Engineer: Our nanobody covers a face of β-strands, bordered by a helix and acidic loops, on a DUF3805 domain-containing protein from Pseudomonadota.

The target sequence is: MNIIETDFWCLMLPPEWSAEEEEGSVLITDQDGIGELAITTLVREPDGAPETSLLDIAQSESPEVSSWAAATFGDFLGVTGEFTEEGAVLQEWYLSHGVALLYCTYACDVEDAGMDMPAVEEILGTLVPGDALLVD

The starting binder is: EVQLVESGGGLVQPGGSLTLSCAASGSFFSLMRMAWYRQAPGKKRELVAGISPGGNTEYMDSVKGRFTISRDNAKNSVYLQMNSLRAEDTAVYYCAAKGPGKWGREYWGQGTLVTVSS

Computed backbone of the complex, before any changes:
Amino acid sequence: MNIIETDFWCLMLPPEWSAEEEEGSVLITDQDGIGELAITTLVREPDGAPETSLLDIAQSESPEVSSWAAATFGDFLGVTGEFTEEGAVLQEWYLSHGVALLYCTYACDVEDAGMDMPAVEEILGTLVPGDALLVD
Amino acid sequence: EVQLVESGGGLVQPGGSLTLSCAASGSFFSLMRMAWYRQAPGKKRELVAGISPGGNTEYMDSVKGRFTISRDNAKNSVYLQMNSLRAEDTAVYYCAAKGPGKWGREYWGQGTLVTVSS
């Protein structure tokens, strides 16, 4: 098991999965290369204004998704939905804990839909808050 | 969804300057790769300049030293400063954005016309 550690979150990867950091995002793939899990971290500092809900953010950013369901991975809470575009299936998660908003996507060709989803959900299930979130 | 709106195009004499702006919507602008493309009549669209989320830039050879791409994440904006303009720079200029990774979504603006003519 490989541990991926960022300031705002950590997770564990099975041996056949690997991660690459790409300027603000972590890209996670199986050695077979069927699909890609991407985790993008946005930090929101409180400024006294009302916070926009995760559902509102998800609906605004991803209007292609027709319905959203609740999602929970440890202390990270939010919504998930999916859509298909140009022969690919995209599952999306908008998750938050404290000031961290995680935009997670898993994408693959439509022919491969569902093949890695149990493994992807197991990986996301190992999410824990990183050191930057624990000091508050 | 990300929406991109370009502005700043117009008619300019050779040797002149223009600044193009691209205003982006959405919460994730700071994490997207931004770029300017151009397309002259009868030609294929070509990459003019790109800028990564971390500020790393690239330019096509013919504009190096004359054009500067920059971004302002607080304003959700990307800019193209075009100096020493030439007739060959005449084109419709498009702002583009791409999310991270192989399946990162691509977004395009409607374009702004730059004409370099006496």

Numbering runs sequentially along each chain, without an antibody scheme. How do the two meet?

Analyst: CDR1 lies against the strands and helix, CDR2 meets the loop carrying target Glu23, and CDR3 reaches both nonpolar and acidic residues. Every structure and binding effect here is inferred by computation, not measured.

Engineer: The first round is Arg105→Tyr, in CDR3. What happens?

Analyst: By the model, the variant is far less likely to bind. Arg105 forms salt bridges with target Glu64 and Glu85 and rests against Phe83. Tyrosine offers a ring but no positive charge, a plausible reason why no reliable pose emerges. The starting design remains the current lead.

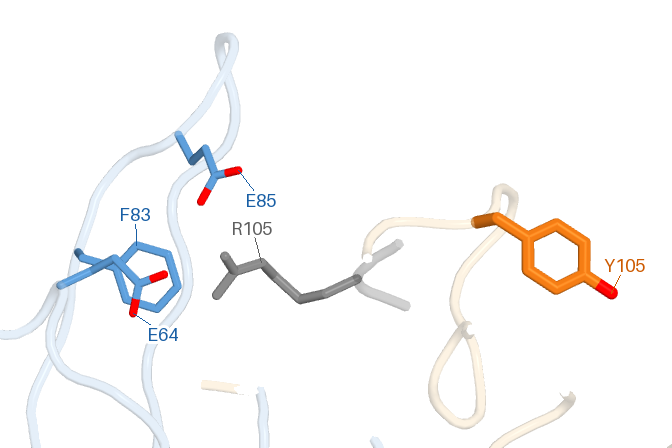
Arg105→Tyr is overlaid on the starting pose, with the old side chain gray, the new one orange, and target Glu64, Phe83 and Glu85 blue. Dashes in these pictures mark polar contacts in a single prediction; a bond that most other predictions lack is treated as absent in the text.

Engineer: What about Phe28→Tyr, in CDR1?

Analyst: Predicted binding becomes much less likely. Phe28 nestles among target Leu42, Glu61, Tyr94, Leu101 and Tyr103. This largely hydrophobic site may lack room for an added hydroxyl, though the variant's placement is too uncertain to tell.

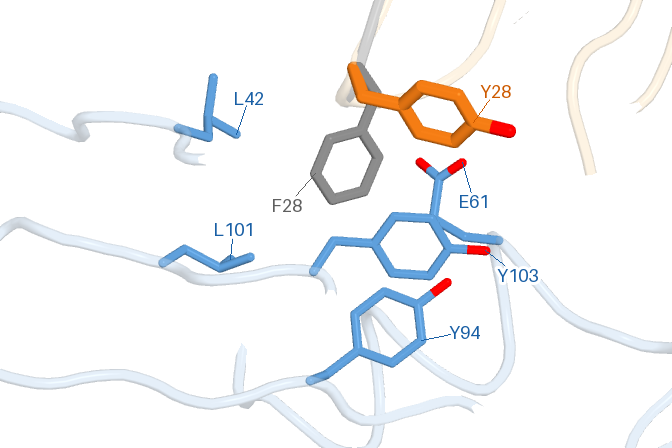
Phe28→Tyr is overlaid among target Leu42, Tyr94, Leu101 and Tyr103.

Engineer: And Trp103→Gln/Arg105→Tyr, both in CDR3?

Analyst: The model rates this pair far less likely to bind. Binder Trp103 lies against target Glu36, Ala88, Ala107 and Cys108, and glutamine lacks its broad ring. No dependable pose results, but Arg105→Tyr is already damaging alone, so glutamine's share is unknown.

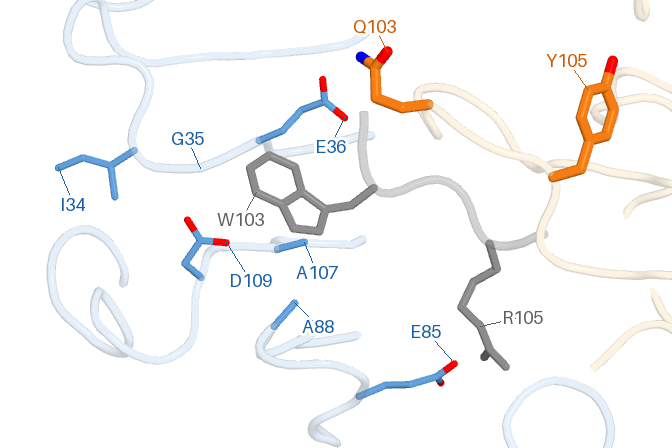
Trp103→Gln/Arg105→Tyr is overlaid near target Glu36, Glu85 and Ala107.

Engineer: How does Leu31→Ile/Trp103→Tyr fare?

Analyst: It is more likely to bind, by the model, and becomes the current lead. In CDR1, Leu31 touches target Gly24 and Thr40, whereas isoleucine touches Thr40 and the hydrophobic Leu42. Binder Tyr103 keeps tryptophan's packing partners and adds a hydrogen bond to target Asp109. Either mutation could account for the gain.

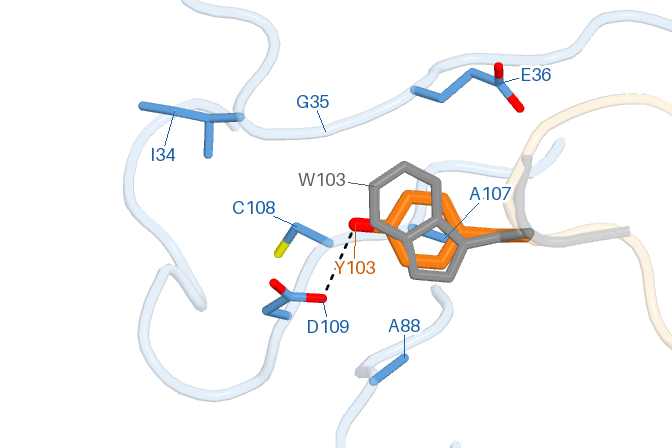
Trp103→Tyr appears with target Glu36, Ala107, Cys108 and Asp109.

Engineer: From that lead, what does Ile31→Asn/Arg105→Leu do?

Analyst: It makes binding far less likely in the prediction, with no trustworthy pose. Asparagine puts a polar amide where isoleucine meets target Thr40 and Leu42, and leucine cannot replace arginine's salt bridges. Both could hurt, and their effects cannot be separated.

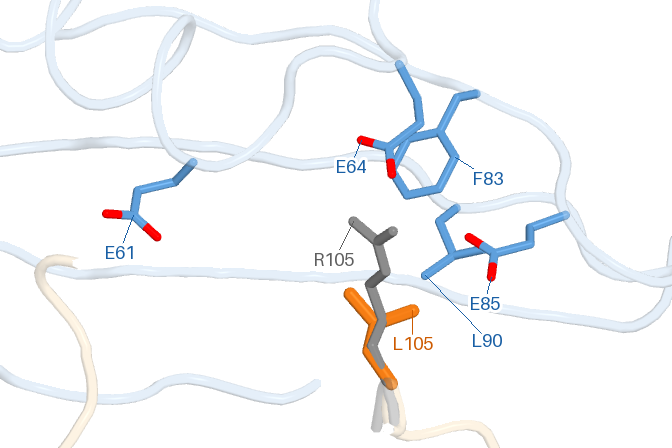
Arg105→Leu is overlaid near target Glu64, Phe83 and Glu85.

Engineer: Next is Gly101→Val/Tyr103→Trp, in CDR3.

Analyst: That design is computed to be much less likely to bind, and its placement is unresolved. Gly101 only grazes target Glu22, Leu27 and Glu36, but branched valine may restrict the loop. Tryptophan removes the hydroxyl that can bond to target Asp109. Since the starting design accommodates tryptophan, valine is the stronger suspect, though it is not isolated.

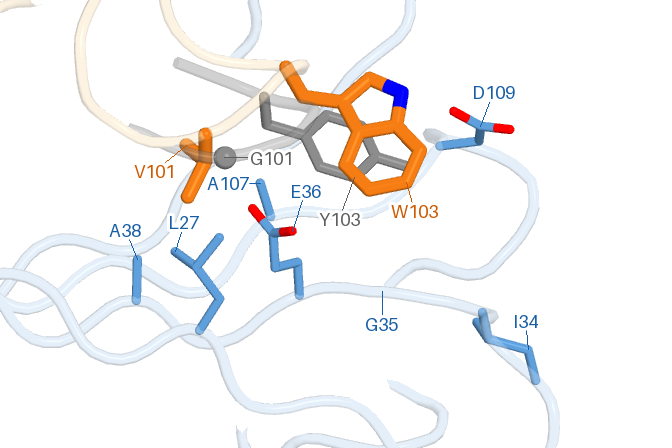
Gly101→Val/Tyr103→Trp is overlaid near target Leu27, Glu36 and Asp109.

Engineer: What comes of Asn56→Ser/Tyr103→Phe?

Analyst: Binding is far less likely, according to the model, which settles on no pose. Asn56 in CDR2 hydrogen-bonds to target Glu23, which the shorter serine may not reach. Phenylalanine keeps the ring but cannot hydrogen-bond to target Asp109. Losing both polar links could explain the drop.

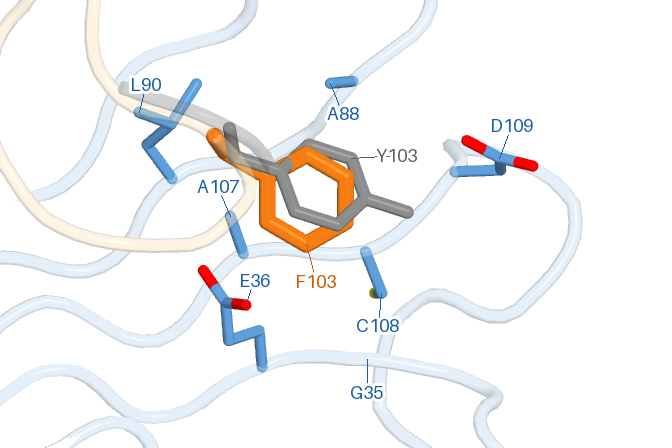
Tyr103→Phe is overlaid near target Glu36, Ala88 and Asp109.

Engineer: And Gly101→Lys alone?

Analyst: The model finds it far less likely to bind and cannot place it reliably. A positive charge might seem suited to nearby target Glu36, but glycine's small size or backbone freedom probably matters more. Its faint contacts do not explain so large a loss.

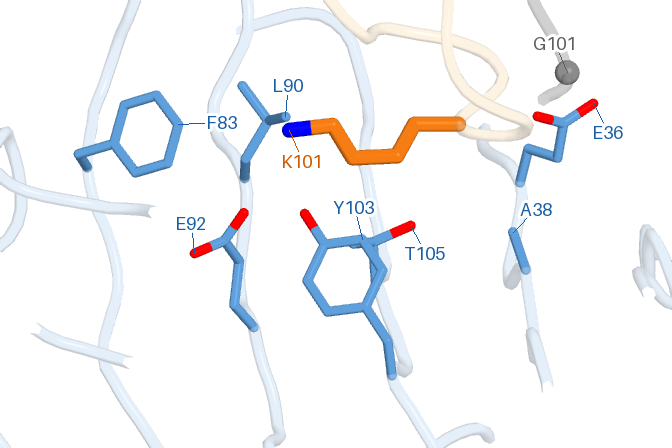
Gly101→Lys is overlaid near target Glu36, Leu90 and Glu92.

Engineer: What does Ile31→Pro do in CDR1?

Analyst: It is about as likely to bind, by the model, so the lead keeps isoleucine. Proline retains contact with target Thr40 but loses Leu42. Elsewhere, binder Tyr103 gains a hydrogen bond to the backbone of target Asp109, while binder Glu1 approaches the like-charged target Glu64. These shifts may offset one another.

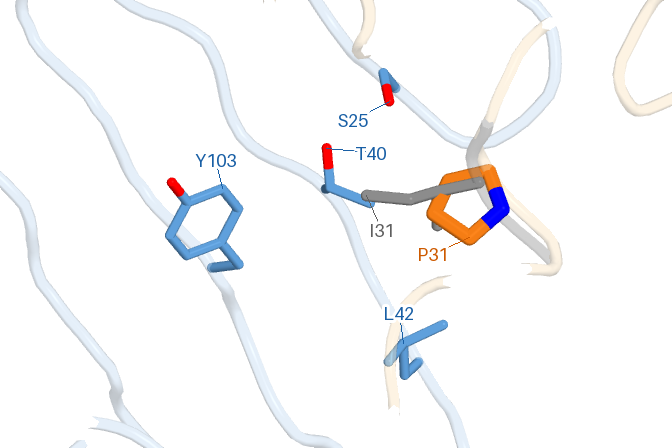
Ile31→Pro appears with target Ser25, Thr40 and Leu42.

Engineer: How about Gly101→Pro/Lys102→Leu?

Analyst: The pair is predicted to be much less likely to bind, with no firm pose. Lys102 hydrogen-bonds to target Glu36 through its backbone, which leucine could also do in principle. Replacing the lightly touching glycine with rigid proline may distort that stretch, but neither mutation can be singled out.

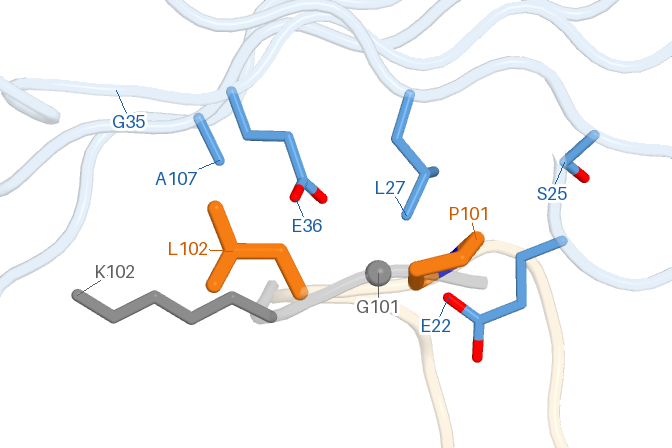
Gly101→Pro/Lys102→Leu appears with target Glu22, Leu27 and Glu36.

Engineer: And Lys102→Pro by itself?

Analyst: Modelled binding is far less likely, and the pose is uncertain. Proline has no backbone amide hydrogen to donate to target Glu36 and also constrains the loop. Either property could be responsible.

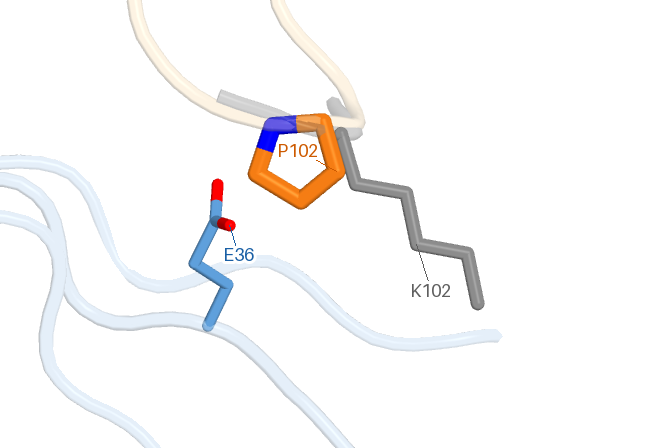
Lys102→Pro is overlaid beside target Glu36.

Engineer: In CDR2, what about Gly54→Arg?

Analyst: The model makes this variant more likely to bind, and it becomes the current lead. Glycine offers only a backbone hydrogen bond to target Glu23. Arginine keeps it, lies against Glu23 and forms a salt bridge with target Glu21, while binder Ser52 also gains packing against Glu23. A long, positive side chain appears to suit this acidic edge.

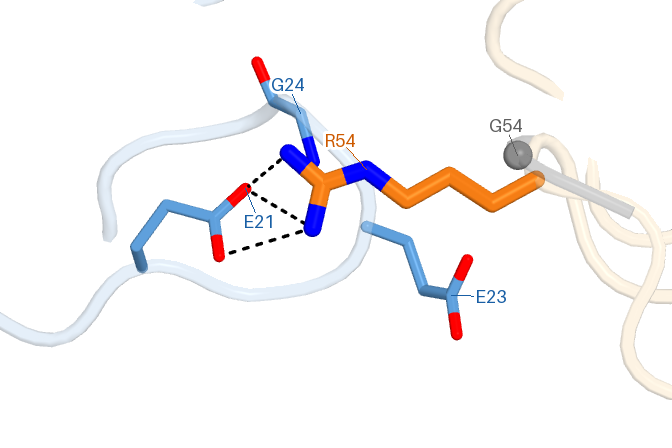
Gly54→Arg appears with target Glu21, Glu23 and Gly24.

Engineer: What follows from Phe28→Leu?

Analyst: Binding is predicted to be more likely, so this is now the current lead. Leucine keeps contact with target Leu42, Glu61, Tyr94 and Tyr103, giving up Leu101, and binder Ile31 now reaches target Tyr103. Binder Arg54 loses its backbone bond to target Glu23, and binder Pro100 eases off target Ser25. A smaller hydrophobe may let CDR1 settle better, though these mixed changes do not clearly explain the gain.

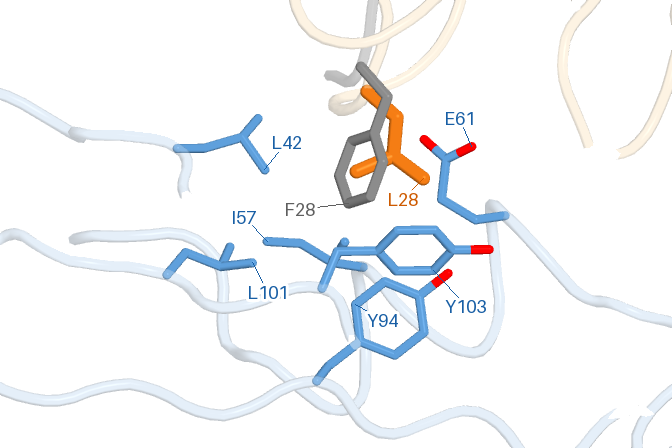
Phe28→Leu appears among target Leu42, Glu61, Tyr94 and Tyr103.

Engineer: How does Pro100→Tyr/Gly101→His fare in CDR3?

Analyst: By the model, it is far less likely to bind. In the lead, Pro100 just brushes target Ser25, Thr40 and Tyr103, and Gly101 skims Leu27 and Glu36. The variant adopts a different pose. Its tyrosine meets target Ala88 and Leu90, while its histidine touches target Ala38, Tyr103 and Thr105 and hydrogen-bonds to Thr40 and Thr105. These new contacts may come at the expense of the overall fit.

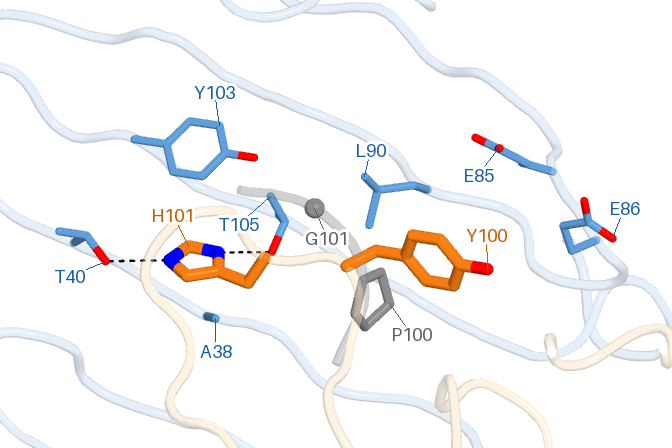
Pro100→Tyr/Gly101→His appears near target Thr40, Leu90 and Thr105, with the old binder laid onto the new pose.

Engineer: And Pro100→His/Arg105→Asn?

Analyst: That leaves the design much less likely to bind in the model, with no reliable placement. In the current lead, Arg105 forms salt bridges with target Glu64 and Glu92, hydrogen-bonds to Ser62 and the Glu61 backbone, and rests on Phe83. Short, neutral asparagine probably cannot sustain that network, and replacing the lightly contacting proline may also reshape the loop.

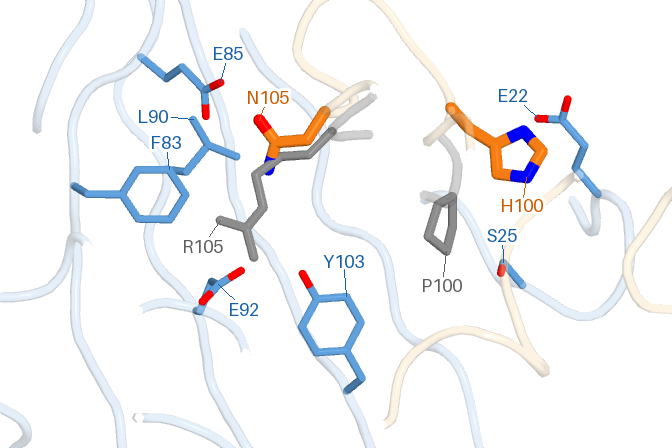
Pro100→His/Arg105→Asn is overlaid near target Ser25, Phe83 and Glu92.

Engineer: Which design ranks highest overall?

Analyst: The one carrying Phe28→Leu/Leu31→Ile/Gly54→Arg/Trp103→Tyr. By the model, it is far more likely to bind than the start, and its interface is confidently predicted.

Its sequence is: EVQLVESGGGLVQPGGSLTLSCAASGSLFSIMRMAWYRQAPGKKRELVAGISPRGNTEYMDSVKGRFTISRDNAKNSVYLQMNSLRAEDTAVYYCAAKGPGKYGREYWGQGTLVTVSS

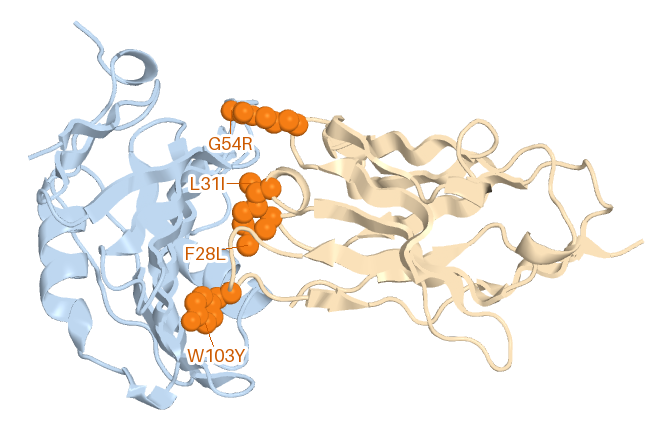
The whole complex shows the target in pale blue and the binder in pale orange, with side chains that differ from the start as orange spheres.

Engineer: What does this target want from a binder?

Analyst: In CDR1, the predictions favor modest hydrophobic side chains against the strands: leucine at binder position 28 and isoleucine at 31, where proline does about as well. In CDR2, they favor arginine at 54 beside target Glu21, with binder Ser52 and Asn56 hydrogen-bonding to target Glu23. In CDR3, the preferred design has tyrosine at 103, combining packing with a bond to target Asp109, although that mutation is never assessed alone. It also keeps arginine at 105 among the target's glutamates.

The predictions argue against tyrosine at binder position 28, proline at 102, where the backbone bonds to target Glu36, and neutral replacements at 105. They also favor keeping Gly101: it makes little contact, yet every variant that replaces it ranks far lower.